# Editing a nanobody against an IS110 family transposase

The starting design is a nanobody (VHH) that sits against a helix and the neighboring strands and loops of an IS110 family transposase from *Hungatella xylanolytica*.

Target sequence: MKEKNRLPLNAFFVGIDIASRIHVISALDFNQQFFIKMKPVENTQEGAVLLESLIVDVLTANHQFKYVVIGMESTGFYGVHLANFLSSSELLTPFSVRVYCLNPKEVKKLQEILQ

Starting nanobody: QVQLVESGGGLVQAGGSLRLSCAASRSDISLYILGWYRQAPGKQRELVADIFLSGLTYYADSVKGRFTIARDNAKNTAYLQMNSLKPEDTAVYYCNAQPLRPSSDDLWGQGTQVTVSS

A model of the two together, with the target as the first chain:
Amino acid sequence: MKEKNRLPLNAFFVGIDIASRIHVISALDFNQQFFIKMKPVENTQEGAVLLESLIVDVLTANHQFKYVVIGMESTGFYGVHLANFLSSSELLTPFSVRVYCLNPKEVKKLQEILQ
Amino acid sequence: QVQLVESGGGLVQAGGSLRLSCAASRSDISLYILGWYRQAPGKQRELVADIFLSGLTYYADSVKGRFTIARDNAKNTAYLQMNSLKPEDTAVYYCNAQPLRPSSDDLWGQGTQVTVSS
């Protein structure tokens, strides 16, 4: 019997609305308090570095976070490079970063996991 | 009450330049994401530029290549250098400082008018 593990209350949740040119970023804690509100980044390497830096800035300012969970809602393949970049980030590794590429149905599953 | 004060707005001819300043008096801006927003009559407020703690920047497509956002943490001031101004840039420009903590609201200035004549 598989035991389901819930993500800790000290996870930092990053939601990314993936698009062809511009991604929109929001991020919150378990209590759904926002730390990042609808910030755009370009779908480029420079935009990926910006997003990584923004996540690190929040984590540095908020020591209660021990884990990072990133959900990317996408209807295509535009988010693959960003997902690979974030999953392999040396700066995010200490936070056991997990990246999920989700469709609308999978967003509901992620919400159930985070409870 | 208001912790951000914008200056440097005014009337300028198309093709001209202006430099907006945003001075913070009661907060250390080194702890904030700084941004400039603008609102033209009858339109919604829109993001013009952000500068992050790292110094990395984002620009709206309509201003990219013409506007430059900067921060000077030692002077507790943000800047927006606006070059090659167009009539479409006419708006009230607002400075914004976003804290990285959820218990604190964003800081907003009261705005400075920029008018670009043909």

Each chain is numbered sequentially, without an antibody numbering scheme. All structures here are modeled, and all binding outcomes are predictions drawn from them.

The binder's I33 in CDR1 and F52, L53 and L56 in CDR2 line the target helix from V49 to D57. In CDR3, L100 lies against target D57 and V58, and P102 against target Q33 and F35. Binder Y37, D50 and Q98 make polar bonds to target K39.

Each variant is built on and compared with the best design so far, called the reference.

## Y58N and Q98L

The predicted effect of Y58N and Q98L on binding is a large reduction. In the reference, binder Y58 rests on target I22, P40 and E42, while Q98 hydrogen-bonds to target K39. Leucine cannot make that bond and asparagine covers less surface, but the variant cannot be placed reliably, so either edit could be responsible.

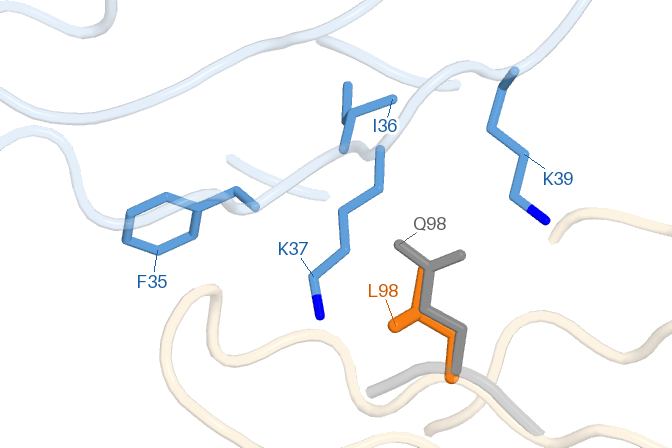
Q98L laid onto the reference pose near target F35, I36, K37 and K39, with the old side chain gray, the new one orange and target residues blue. Only one of the repeated predictions is pictured each time, with dashes for its possible hydrogen bonds; the text counts only contacts that most of the models share.

## I33F, F52W and Y58W

I33F, F52W and Y58W leave the binder's predicted hold far looser. Binder I33 and F52 share target L54, with F52 also touching target L50. All three edits add bulk, which may crowd the interface, though no dependable pose emerges to confirm this.

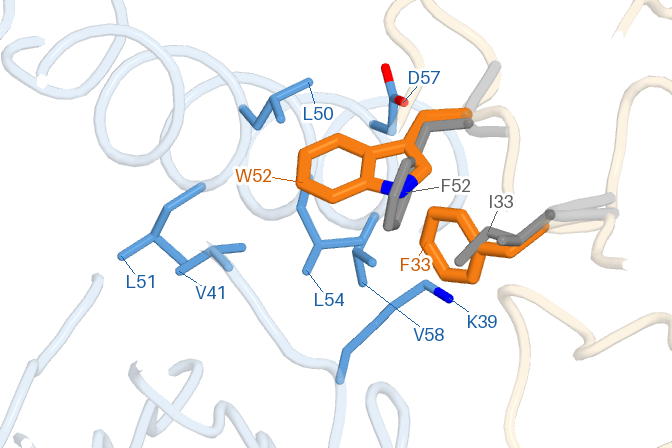
F52W and I33F, with target residues including L50, L54 and D57.

## L53I

Grafting L53I onto the reference greatly loosens its predicted grip. Binder L53 leans on target D57, whereas the variant finds no clear placement. Isoleucine is the same size but branches nearer the backbone, so shape probably matters here.

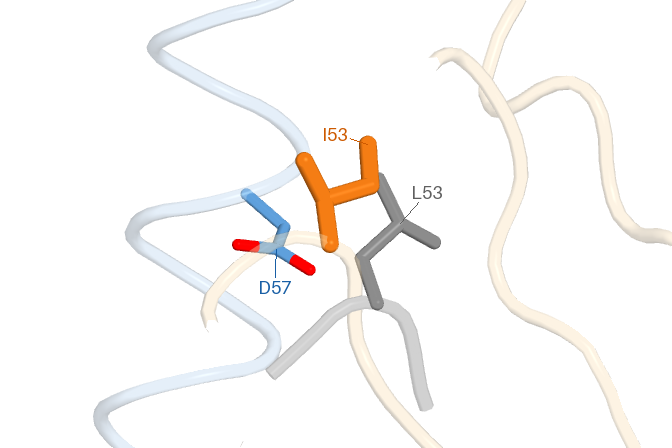
L53I beside target D57.

## L56F and T57G

The complex bearing L56F and T57G is predicted to be tighter than the reference. Binder L56 touched target V49 and L50, while F56 meets target V49 and S53. Position 57 loses its faint contact with target L50.

The whole binder also shifts. Its L31 gains target A61, and its F52 gains target S53 and D57. Meanwhile, binder I33, L47 and D50 lose their packing against target L54, P40 and K39, respectively. The larger ring or the flexible glycine may favor this new seat along the helix. Both edits are carried forward.

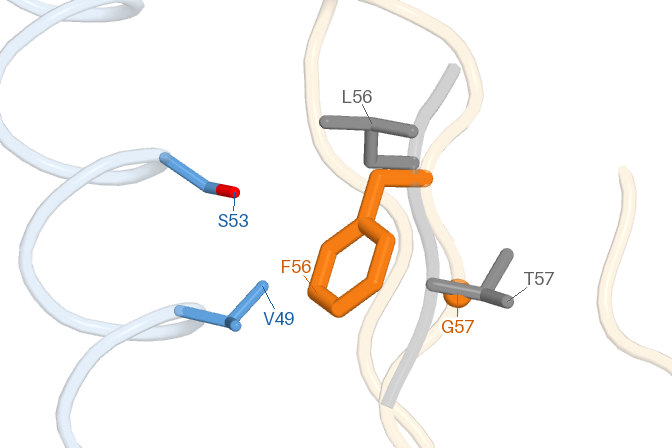
L56F and T57G near target V49 and S53, with the old binder laid onto the new pose.

## L53Y, F56L and S103K

L53Y, F56L and S103K bring a large reduction in predicted binding. In the reference, binder L53 contacts target D57 and T60, F56 sits on the helix, and S103 shares a backbone hydrogen bond with target F34. Any of these could be disturbed, and the variant's placement is too uncertain to say which.

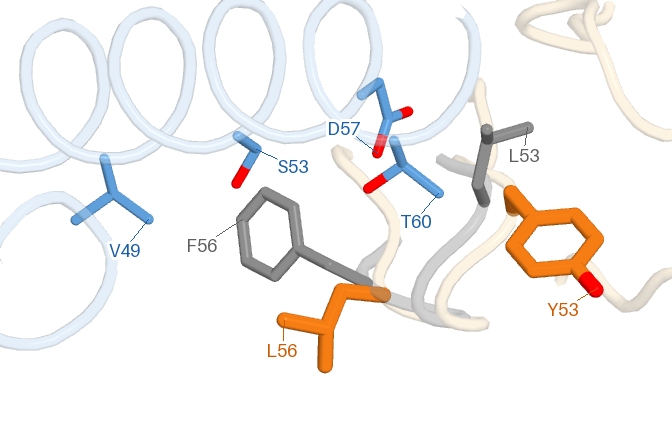
F56L and L53Y laid onto the reference pose near target V49, S53, D57 and T60.

## F56L, Y58N and P99A

F56L, Y58N and P99A leave the modeled hold tighter. The restored binder L56 only grazes the helix, and N58 keeps the tyrosine's contact with target L50 while losing target E46. Position 99 has no lasting contact before or after, but nearby binder R101 regains a hydrogen bond to the backbone of target A61.

Removing proline may let CDR3 settle more favorably. F56L and Y58N each appeared in an earlier losing variant, which shows how little a combined result says about one edit. All three enter the reference.

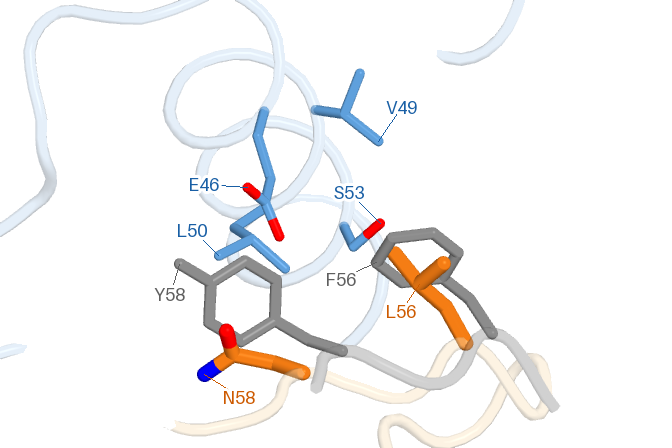
F56L and Y58N near target E46, V49, L50 and S53.

## D50Q

Adding D50Q improves the predicted grip. Binder D50 began in a salt bridge with target K39 but now scarcely reaches it, and Q50 makes no consistent target contact. The contacts do not explain the gain, although shedding a poorly paired charge could help. The edit is kept.

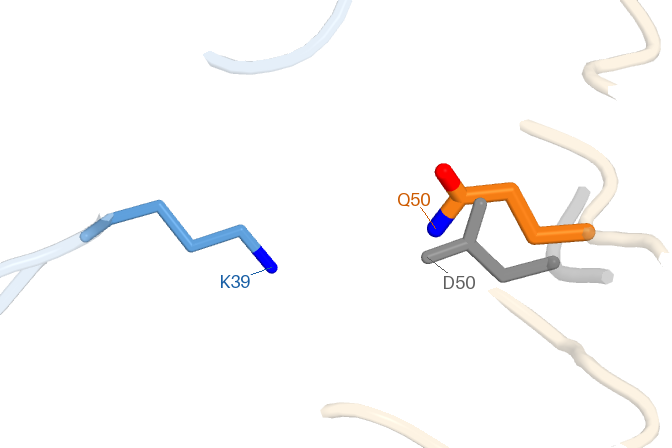
D50Q with target K39.

## L31R and F52W

With L31R and F52W, the complex is expected to be far looser. Binder L31 covers target A61, and F52 spans target L50, S53, L54 and D57. No reliable pose remains. Both variants containing F52W fare badly, hinting that tryptophan is too large, but neither isolates it.

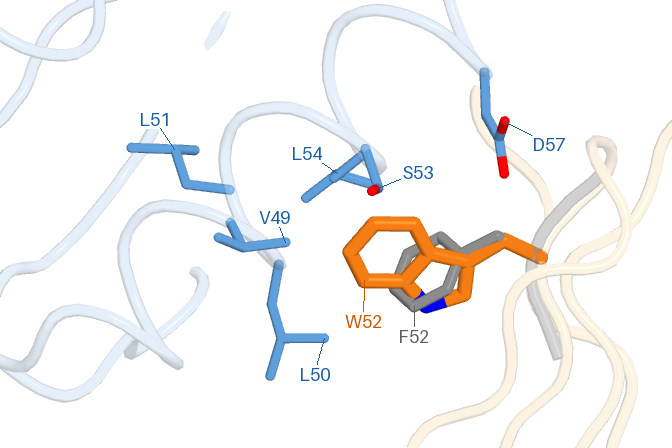
F52W laid onto the reference pose near target residues including L50, S53, L54 and D57.

## L53F, N58V and L100Y

The computed effect of L53F, N58V and L100Y is a steep drop in binding. Binder L100 nestles among target D57, V58 and A61, with a backbone hydrogen bond to target N62. Rings at binder positions 53 and 100 may crowd this end of the helix, while V58 alters the side chain facing target L50. Without a trustworthy pose, the cause stays open.

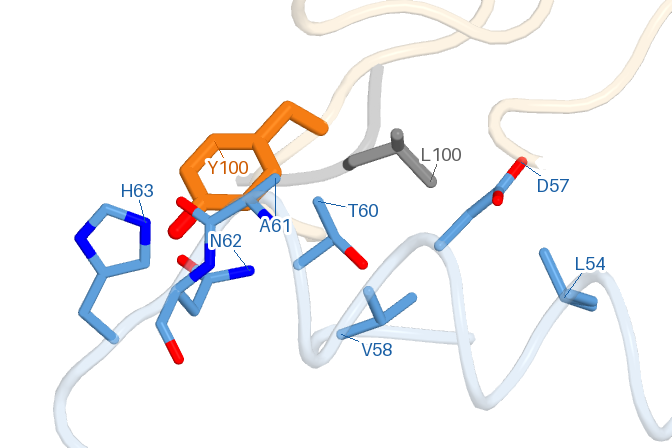
L100Y laid onto the reference pose among target residues including D57, V58, A61 and N62.

## L100M

L100M leaves the predicted hold looser. Methionine retains the contacts with target D57, V58, A61 and N62, so these do not explain the loss. Its flexible, unbranched chain may fill the site less snugly than leucine.

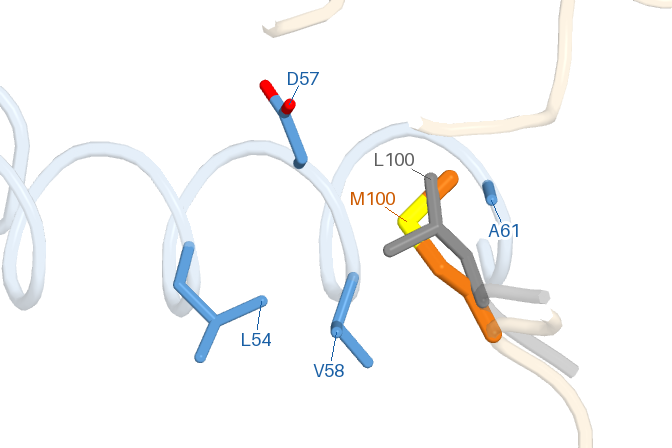
L100M near target L54, D57, V58 and A61.

## A99P

Grafting A99P onto the reference sharply loosens its modeled grip. Binder A99 has no persistent target contact, yet restoring proline leaves the complex without a clear pose. Proline's constrained backbone may misplace neighboring L100 and R101, suggesting that P99A contributed to the earlier gain.

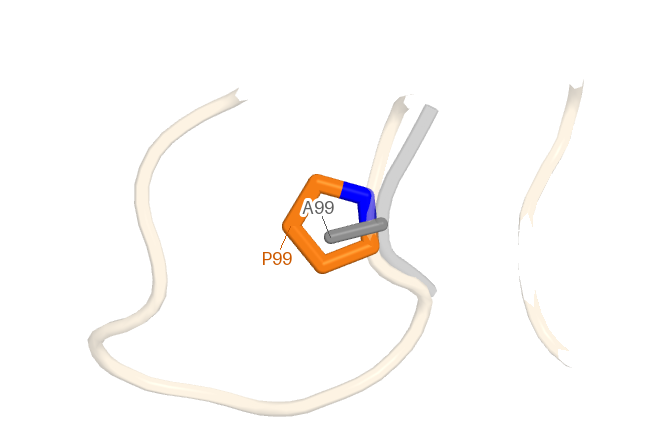
A99P, with no target residue close enough to draw.

## L53F and L56Y

The complex carrying L53F and L56Y is predicted to be much looser. Binder L53 fits against target D57 and T60, whereas L56 only brushes the helix. Position 56 has accepted a ring before, making L53F the likelier cause, though the variant's pose is unresolved.

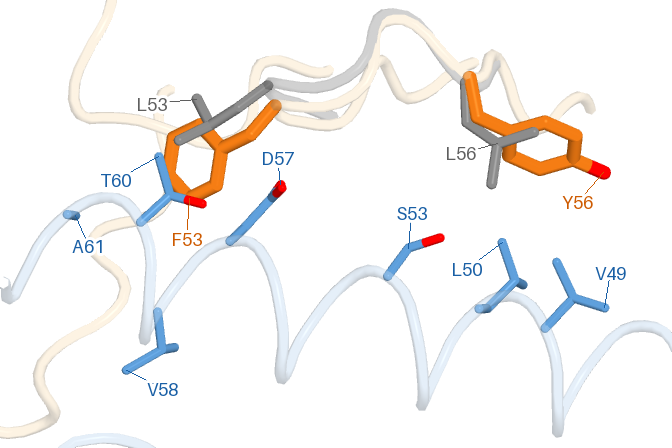
L53F and L56Y laid onto the reference pose near target residues including V49, S53, D57 and T60.

## L56G and L100F

The effect of L56G and L100F is a large fall in computed binding. Glycine removes a side chain that skims target V49, L50 and S53, and phenylalanine may fit poorly beside target V58 and A61. The variant has no dependable placement to test either idea.

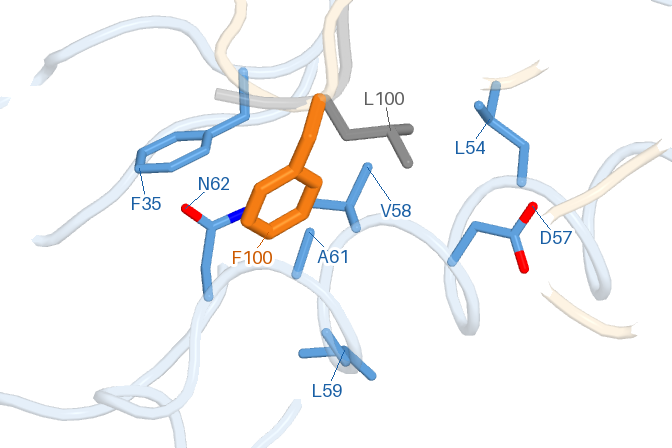
L100F laid onto the reference pose among target residues including D57, V58 and A61.

## I33H and P102H

I33H and P102H leave the expected hold far weaker. Binder I33 now touches target D57, and P102 rests on target Q33 and F35. Histidine puts polar rings in place of both nonpolar side chains and removes proline's rigidity, either of which might explain why no convincing pose forms.

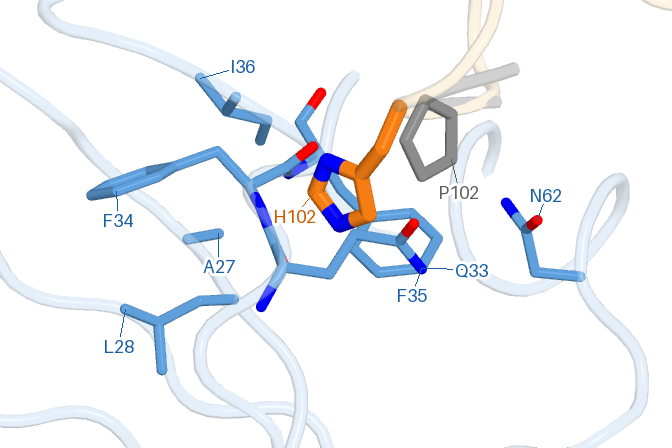
P102H near target residues including Q33, F34 and F35.

## L31D and L56E

Introducing L31D and L56E greatly weakens the predicted grip. The contacts change little: binder D31 still meets target A61, and E56 grazes target V49 and S53. Charge is a plausible cause, since the new carboxylates approach a helix already bearing target E46 and D57.

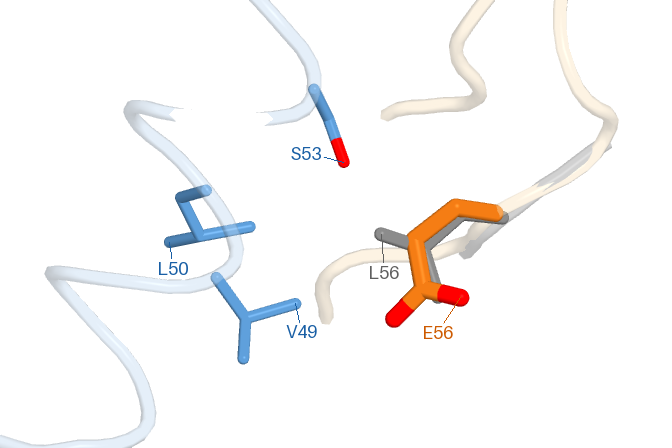
L56E near target V49, L50 and S53.

## L31A and L53V

With L31A and L53V, the modeled complex is looser. Binder A31 hardly reaches target A61. V53 keeps its packing and backbone hydrogen bond with target D57 but loses target T60. The shorter side chains probably bury less of the helix.

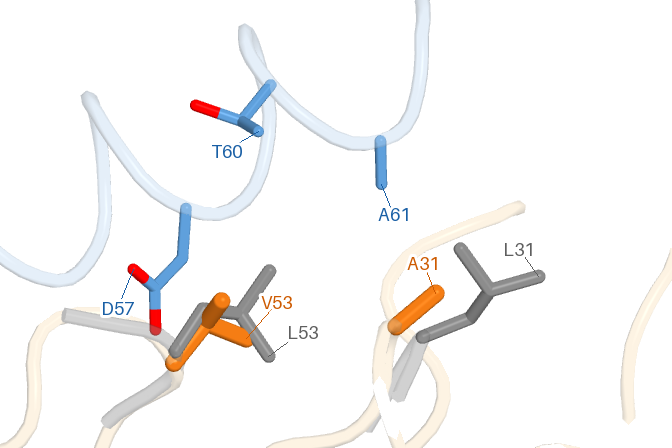
L53V and L31A near target D57, T60 and A61.

## L100N

The predicted effect of L100N is a large loss of binding. Asparagine is close to leucine in size but polar, and the variant cannot be positioned with confidence. The patch around target V58 and A61 appears to need a nonpolar partner.

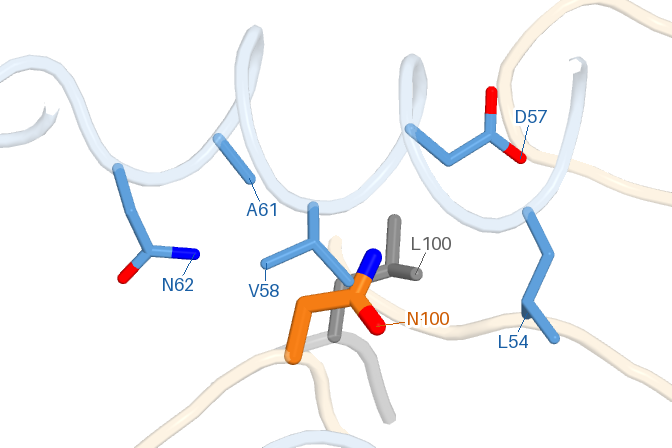
L100N near target L54, D57, V58, A61 and N62.

## The final design and what the target wants

The best design carries D50Q, T57G, Y58N and P99A, and is predicted to bind far better than the start.

Final nanobody: QVQLVESGGGLVQAGGSLRLSCAASRSDISLYILGWYRQAPGKQRELVAQIFLSGLGNYADSVKGRFTIARDNAKNTAYLQMNSLKPEDTAVYYCNAQALRPSSDDLWGQGTQVTVSS

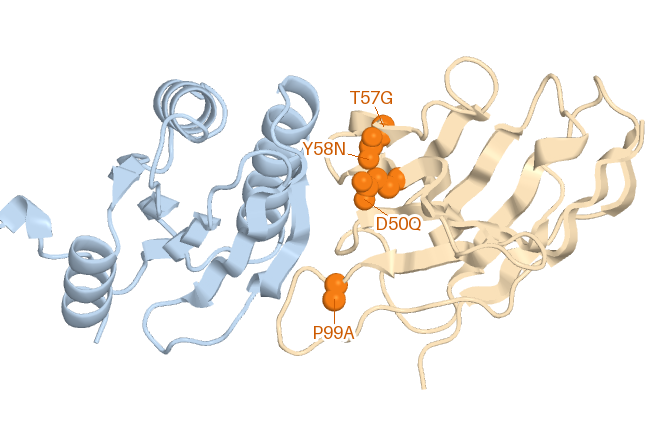
The final complex, with the target pale blue, the binder pale orange and side chains that differ from the start as orange spheres.

The predictions favor a closely fitted, nonpolar surface along the target helix from L50 to A61. Binder F52, L53 and L100 carry this interface, supported by L31 and I33. Binder P102 covers target Q33 and F35, R101 bonds to the backbone of target A61, and K64 forms a salt bridge with target E46.

Leucine is preferred at binder positions 53 and 100, where even close substitutes lose ground. Residues without steady contacts matter too: the models favor glutamine over aspartate at 50 and alanine over proline at 99. They disfavor polar asparagine at 100 and, on the weaker evidence of combined edits, tryptophan at 52, rings at 33, 53 or 100, and acidic side chains at 31 and 56.